# Editing a minibinder against a DUF2190 family protein

The target is a DUF2190 family protein from Aestuariivirga sp.

Target sequence: MNNFVHEGHFLEVTAPYDVTSGDGLLRGALFGIATSWARQGETVSISTAGVFDLKRETDEHWEVGEPIYWDDAGKRFTREAKGAVMVGVAVSHTRGQDHPWVRGKLIGHAALQESRNDPT

Starting binder sequence: SEEERLLAEARRKARRHARNNPYLEYIRARPLPEGGVLIVYRFKPENLPLGFVLYPDGTIEPKEEVDDEDFRAPADQ

Backbone model:
Amino acid sequence: MNNFVHEGHFLEVTAPYDVTSGDGLLRGALFGIATSWARQGETVSISTAGVFDLKRETDEHWEVGEPIYWDDAGKRFTREAKGAVMVGVAVSHTRGQDHPWVRGKLIGHAALQESRNDPT
Amino acid sequence: SEEERLLAEARRKARRHARNNPYLEYIRARPLPEGGVLIVYRFKPENLPLGFVLYPDGTIEPKEEVDDEDFRAPADQ
Repeated sequence: MNNFVHEGHFLEVTAPYDVTSGDGLLRGALFGIATSWARQGETVSISTAGVFDLKRETDEHWEVGEPIYWDDAGKRFTREAKGAVMVGVAVSHTRGQDHPWVRGKLIGHAALQESRNDPT
Repeated sequence: SEEERLLAEARRKARRHARNNPYLEYIRARPLPEGGVLIVYRFKPENLPLGFVLYPDGTIEPKEEVDDEDFRAPADQ
């Protein structure tokens, strides 16, 4: 039996906070990029799949294959696992100071990291 | 040949990169009919494929989808 409905790359969700197009949106284990403006409590479409240029602090850099985290308290993408959730993986080497973006592929959800048990 | 050279380069780069990145496992590299060499990693935290294409000019671009056979078949030696 074929239980496929559609790709699920775009989903409608209740916005947990005000968003505009291009903002990260975390709701439970669901993470995506808002495709439009919405106030908290309104329905918004998010993209859950694909490769995006994600805003970064220019002192944070990635090698291909390193996780990208979403810091929901600060509403930003980061290298730091503490207090954040894994949402993507870098698909280009990103370093230097010439632009505030990291190119990342979304993993399709927000994930708890094994680093919570890391003895560092 | 250029294809053989590019494949060897892709394998060398991918194996080195996976050794230096604790989140990736190298799975395989193979030439594509349309040109370039497909590189497939496993992204360990989520057990997901991560694909790239190495082109003759040295650029590497992410591949949107990785076929199940490229991800699930036995890895390159």

Every structure and binding outcome here is a computed prediction, not a measurement.

1. Does changing the binder's Phe43 to His make it a better or a worse binder? A far worse one, by prediction. In the starting design, Phe43 sits on the second strand and rests against target Pro67, Met86 and Val89. With histidine, no reliable bound arrangement emerges, suggesting that a smaller, more polar ring suits this greasy patch poorly. The starting design remains the reference, the best so far and the base for the next variant.

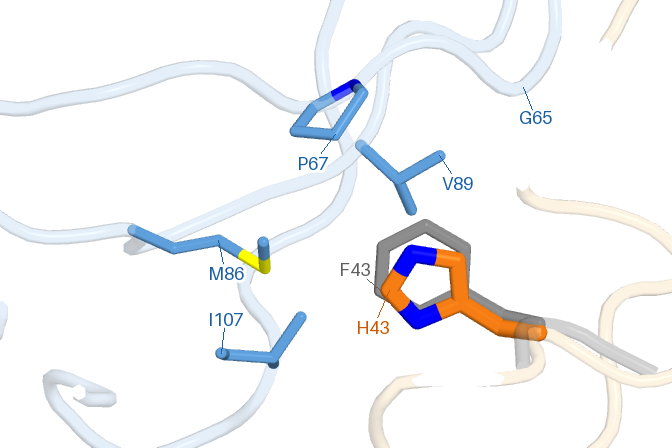
Phe43 to His overlaid on the reference pose, with the old side chain gray, the new one orange, and target residues including Pro67, Met86 and Val89 blue. Only one of the repeated predictions is pictured each time, with dashes for its possible hydrogen bonds; the description keeps to bonds found in a majority of the models.

2. Is binding lost with Glu46 to Thr and Leu48 to Met? No, predicted binding improves. Both binder positions, in a loop and the third strand respectively, touch target Ile107 before and after, while Glu46's hydrogen bond to target His109 disappears. Flexible methionine may fit around Ile107 more comfortably, but the gain cannot be assigned to either edit. Both carry forward into the new reference.

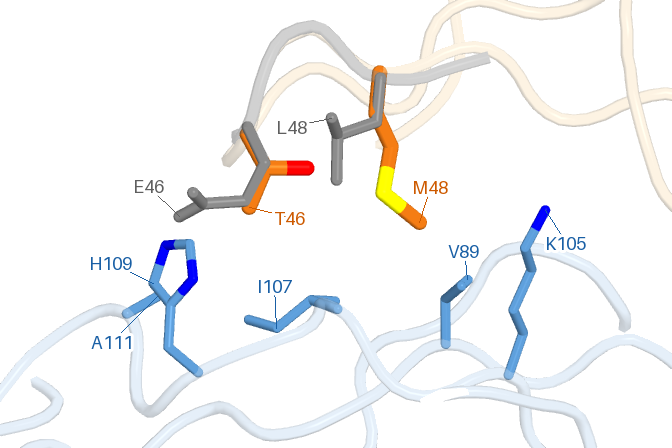
Glu46 to Thr and Leu48 to Met, near target Lys105, Ile107 and His109.

3. Should a variant with Tyr23 to Val and Met48 to Phe be a priority to make? No, predicted binding falls sharply. In the reference, the binder's loop residue Tyr23 lies against target Pro67, and its Met48 against target Ile107. The variant has no convincing placement. Valine removes a ring of the kind that stacks well on proline, and phenylalanine adds rigid bulk; either could be responsible.

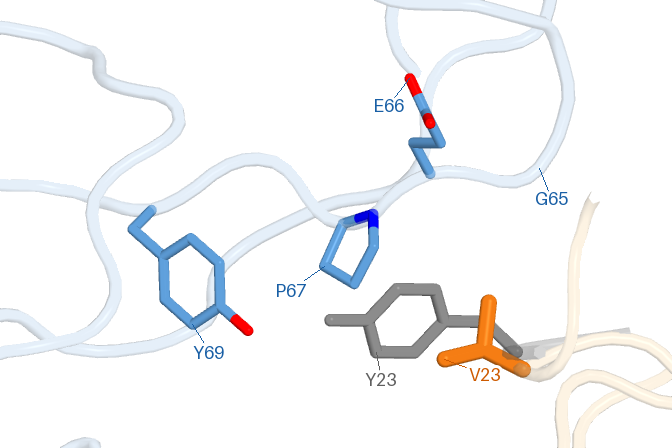
Tyr23 to Val overlaid on the reference pose, near target Glu66, Pro67 and Tyr69.

4. Suppose we change Phe52 to Arg: would the binder be poorer? Yes, it is predicted to be much poorer. From the binder's third strand, Phe52 covers target Val64 and Val91. Those valine side chains offer nothing to offset arginine's charge, which may be why the variant cannot be placed with confidence.

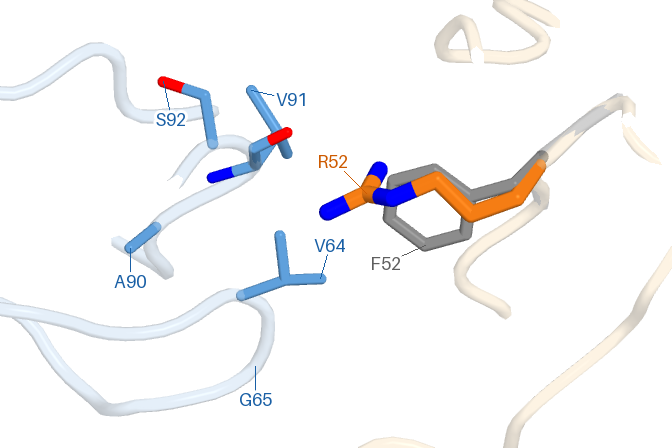
Phe52 to Arg overlaid on the reference pose, near target Val64 and Val91.

5. Could Pro62 to Val give the binder a tighter hold? Yes, the modelled hold is tighter. Proline on the binder's fourth strand touches only target Val91, whereas valine reaches target Val51 too. Binder Glu64 also gains contact with Val51. Valine's branched, nonpolar side chain suits strands and probably covers this patch more fully. The edit joins the reference.

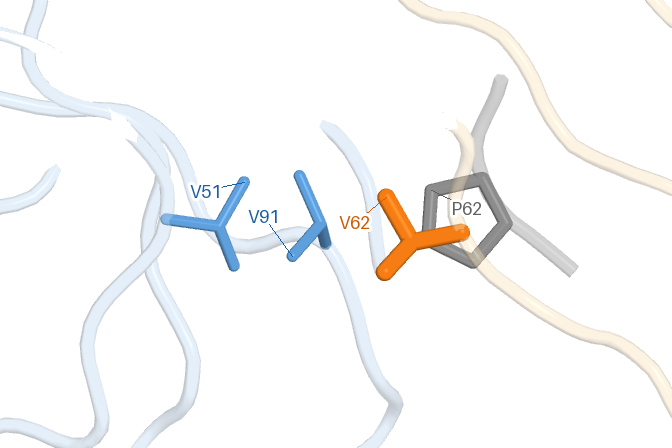
Pro62 to Val, with target Val51 and Val91.

6. Could Phe52 to Trp with Glu65 to Pro boost binding? No, the pair is expected to reduce it greatly. Tryptophan keeps the contacts with target Val64 and Val91 and adds a hydrogen bond to Val91's backbone, but the binder shifts position. Binder loop position 65 makes no lasting target contact in either form. The larger ring may force the shift, or proline may strain the loop. An extra hydrogen bond is no guarantee of progress.

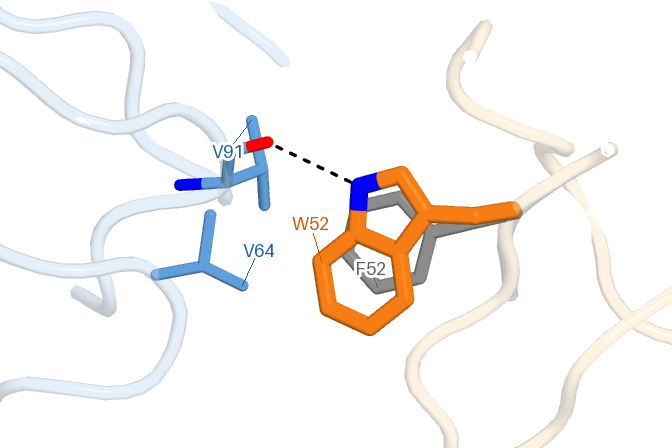
Phe52 to Trp, with target Val64 and Val91.

7. Do Glu64 to Asp and Glu65 to Arg make the binder better or worse? Worse, according to the prediction. Binder Glu64 leans on target Val51, while the shorter aspartate only grazes target Lys105. Its loop neighbor at 65 still has no consistent partner. The shorter reach or the reversed charge could matter, and this variant cannot separate them.

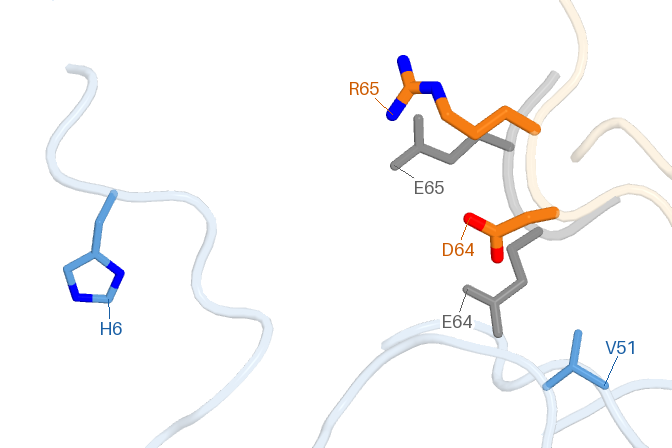
Glu64 to Asp and Glu65 to Arg, with target His6 and Val51.

8. Is binding lost with Pro45 to Ala? Yes, computed binding declines steeply. Binder Pro45 sits in a loop against target Met86, and the alanine variant finds no dependable fit. Because proline restricts the backbone, it may help shape this loop as well as supply a contact.

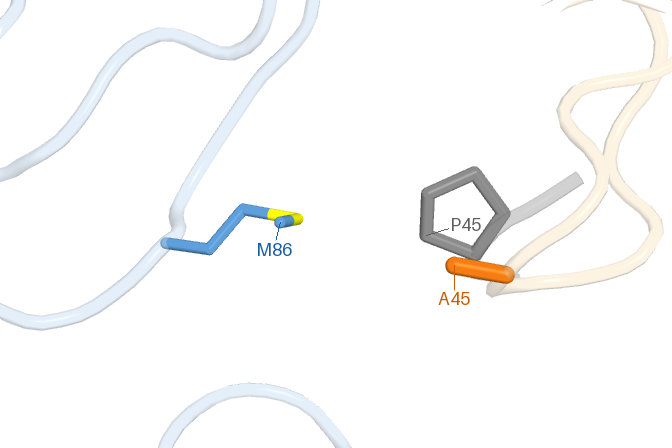
Pro45 to Ala overlaid on the reference pose, beside target Met86.

9. Does Phe43 to Tyr with Glu65 to Asp deserve priority? No, predicted binding drops a long way, and the binder's placement becomes uncertain. Binder Glu65 has no stable target contact to lose, whereas tyrosine would bring a hydroxyl toward target Pro67, Met86 and Val89. That makes tyrosine the likelier cause, though it is not tested alone.

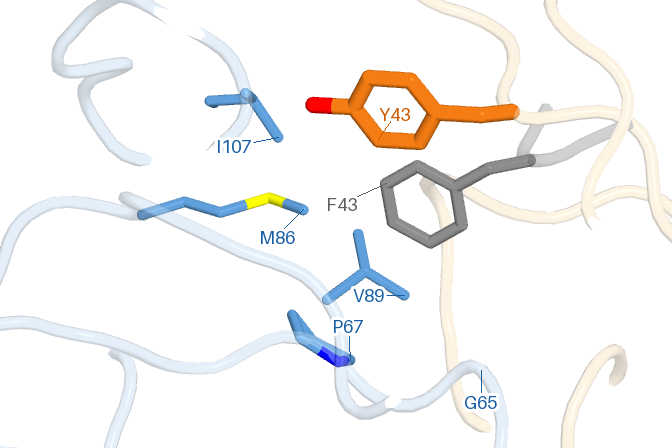
Phe43 to Tyr, with target Pro67, Met86 and Val89.

10. Suppose the only edit is Glu65 to Met: would the binder be poorer? No, it is predicted to be about as good. Neither side chain engages the target steadily. Neighboring binder Glu64 loses its contact with target Val51, which suggests that this contact is dispensable. The reference keeps Glu65.

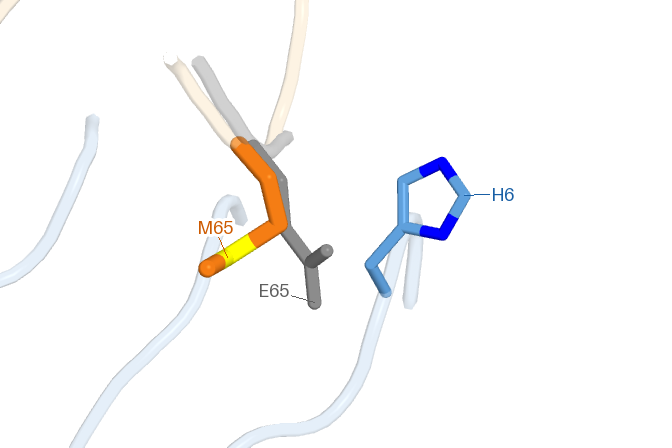
Glu65 to Met, with target His6.

11. Could Leu50 to Asn and Phe52 to Ile tighten the hold? No, the expected hold is far looser, with no trustworthy bound structure. In the reference, these third-strand residues cover target valines: Leu50 meets Val89, and Phe52 meets Val64 and Val91. Asparagine adds polarity and isoleucine removes a broad ring, so either might spoil that nonpolar cover.

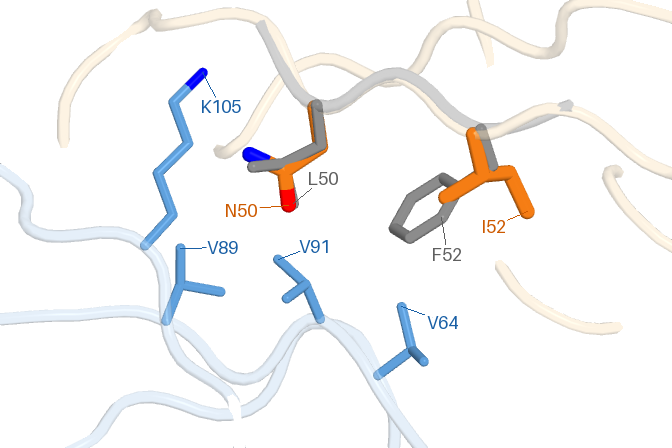
Leu50 to Asn and Phe52 to Ile overlaid on the reference pose, near target Val64, Val89 and Val91.

12. Could Met48 to Tyr strengthen binding? No, it weakens predicted binding severely. Both side chains touch target Lys105 and Ile107, but the surroundings change. Binder Pro49 loses its backbone hydrogen bond to Lys105, and binder Thr46 and Glu64 lose target Ile107 and Val51, respectively. A new contact between binder Tyr23 and target Glu66 does not compensate. The stiff ring plausibly displaces its neighbors where methionine can bend.

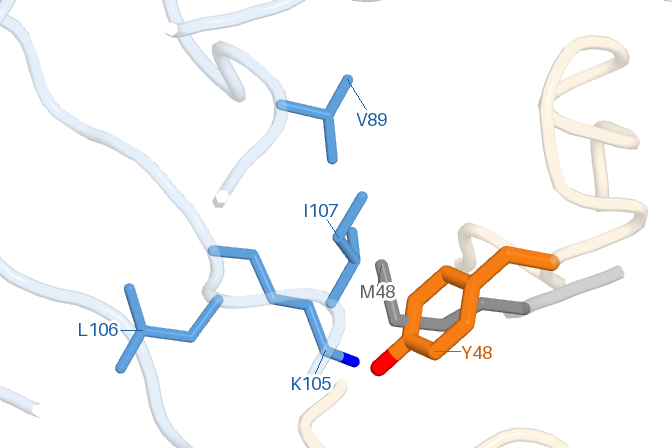
Met48 to Tyr, with target Val89, Lys105 and Ile107.

13. Is the binder better or worse with Asn21 to Ile and Phe43 to Tyr? Far worse in the prediction, which cannot settle its position. Binder loop residue Asn21 hydrogen-bonds to the backbone of target Val64, something isoleucine's side chain cannot do. Tyrosine again brings a hydroxyl to the patch around target Val89. Its presence in a second poor variant adds suspicion without isolating it.

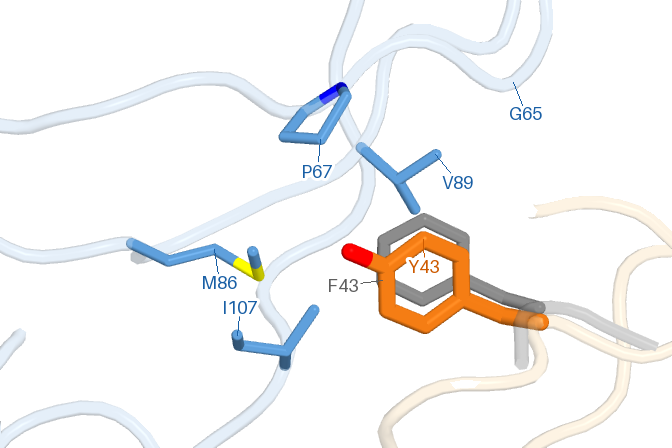
Phe43 to Tyr overlaid on the reference pose, near target Pro67, Met86 and Val89.

14. Is binding lost with Val62 to Ala? Yes, modelled binding declines. Alanine still touches target Val91, but both it and binder Glu64 are out of contact with target Val51. Proline also missed Val51, so valine's advantage probably comes from spanning both target residues.

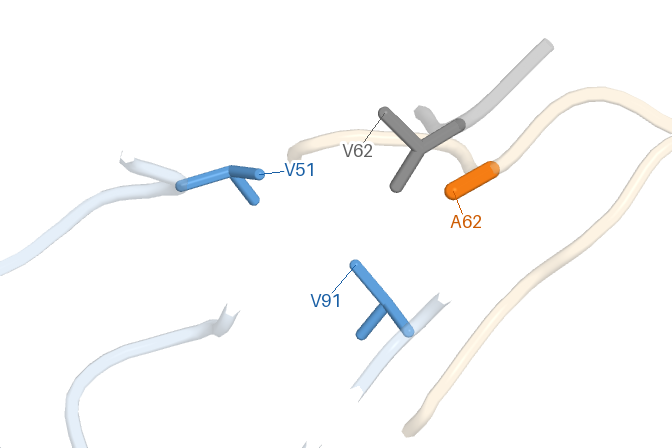
Val62 to Ala, with target Val51 and Val91.

15. Should Thr46 to Tyr be a priority? There is no particular reason, as predicted binding is about the same. Threonine touches target Ile107, and tyrosine adds target Met86, Ala111 and Ser115, while binder Pro45 loses Met86. The gains and the loss may cancel out. The reference keeps Thr46.

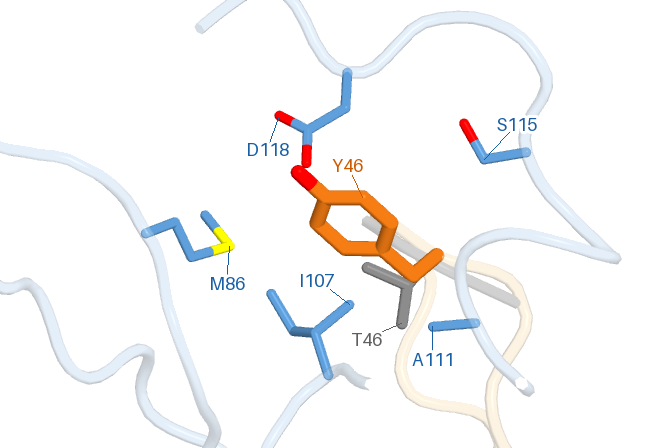
Thr46 to Tyr, with the earlier binder overlaid on the new pose, near target Met86, Ile107, Ala111 and Ser115.

16. Suppose we combine Tyr23 to Phe with Leu24 to Phe: would the binder be poorer? Yes, far poorer by prediction, and without a credible docked position. The first edit removes a hydroxyl from the ring lying on target Pro67. The second enlarges a first-strand residue that meets target Gly65. Crowding against the target backbone is plausible, but the missing hydroxyl could matter too.

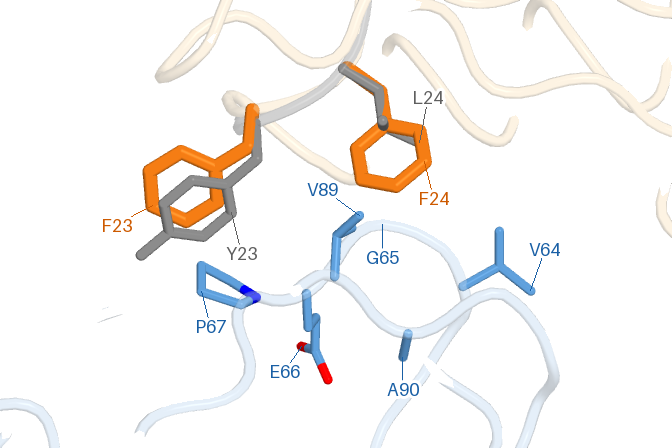
Tyr23 to Phe and Leu24 to Phe overlaid on the reference pose, near target Val64, Gly65 and Pro67.

17. Could Asn21 to Gln give a tighter hold? Yes, the computed hold is tighter. The binder trades asparagine's hydrogen bond to the backbone of target Val64 for glutamine's contact with target Gly65, and binder Leu24 now reaches Val64. The longer side chain may let this region settle more snugly. The edit is kept.

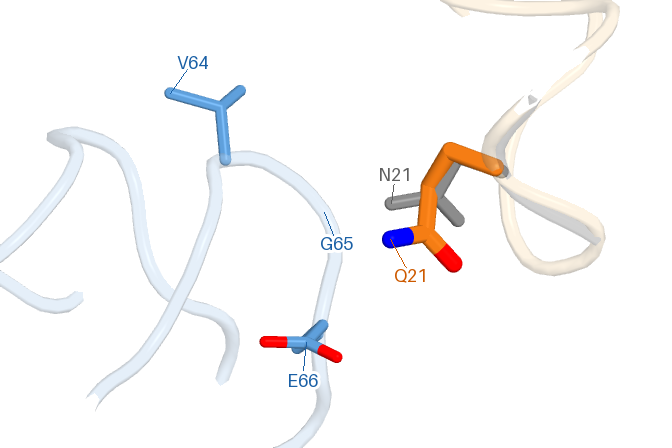
Asn21 to Gln, with target Val64, Gly65 and Glu66.

The best design overall combines Asn21 to Gln, Glu46 to Thr, Leu48 to Met and Pro62 to Val. It is predicted to bind far better than the starting design, and its interface is modelled with confidence.

Final binder sequence: SEEERLLAEARRKARRHARNQPYLEYIRARPLPEGGVLIVYRFKPTNMPLGFVLYPDGTIEVKEEVDDEDFRAPADQ

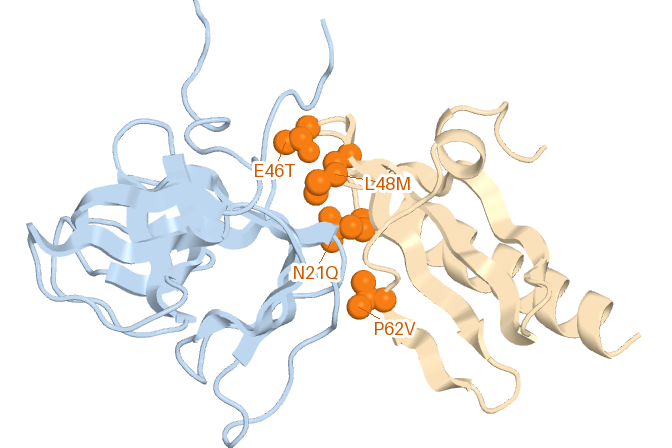
The final complex, with the target pale blue, the binder pale orange and the side chains that differ from the start as orange spheres.

The predictions favor a binder that covers this target's nonpolar surface with closely sized side chains. Binder Phe43 sits on target Pro67, Met86 and Val89, binder Phe52 on target Val64 and Val91, and binder Val62 across target Val51 and Val91. Proline is preferred to alanine at binder position 45. Binder Tyr23, Leu24 and Leu50 also look worth keeping, though they were only changed alongside other edits.

Around that core, the predictions favor glutamine at binder position 21, against target Gly65, and flexible methionine at 48, against target Lys105 and Ile107. Binder position 46 accepts threonine or tyrosine, and 65 accepts glutamate or methionine. They argue against more polar rings at 43, charge or probably extra bulk at 52, an aromatic ring at 48, and a smaller side chain at 62. Throughout, fit appears to matter more than simply adding contacts or hydrogen bonds.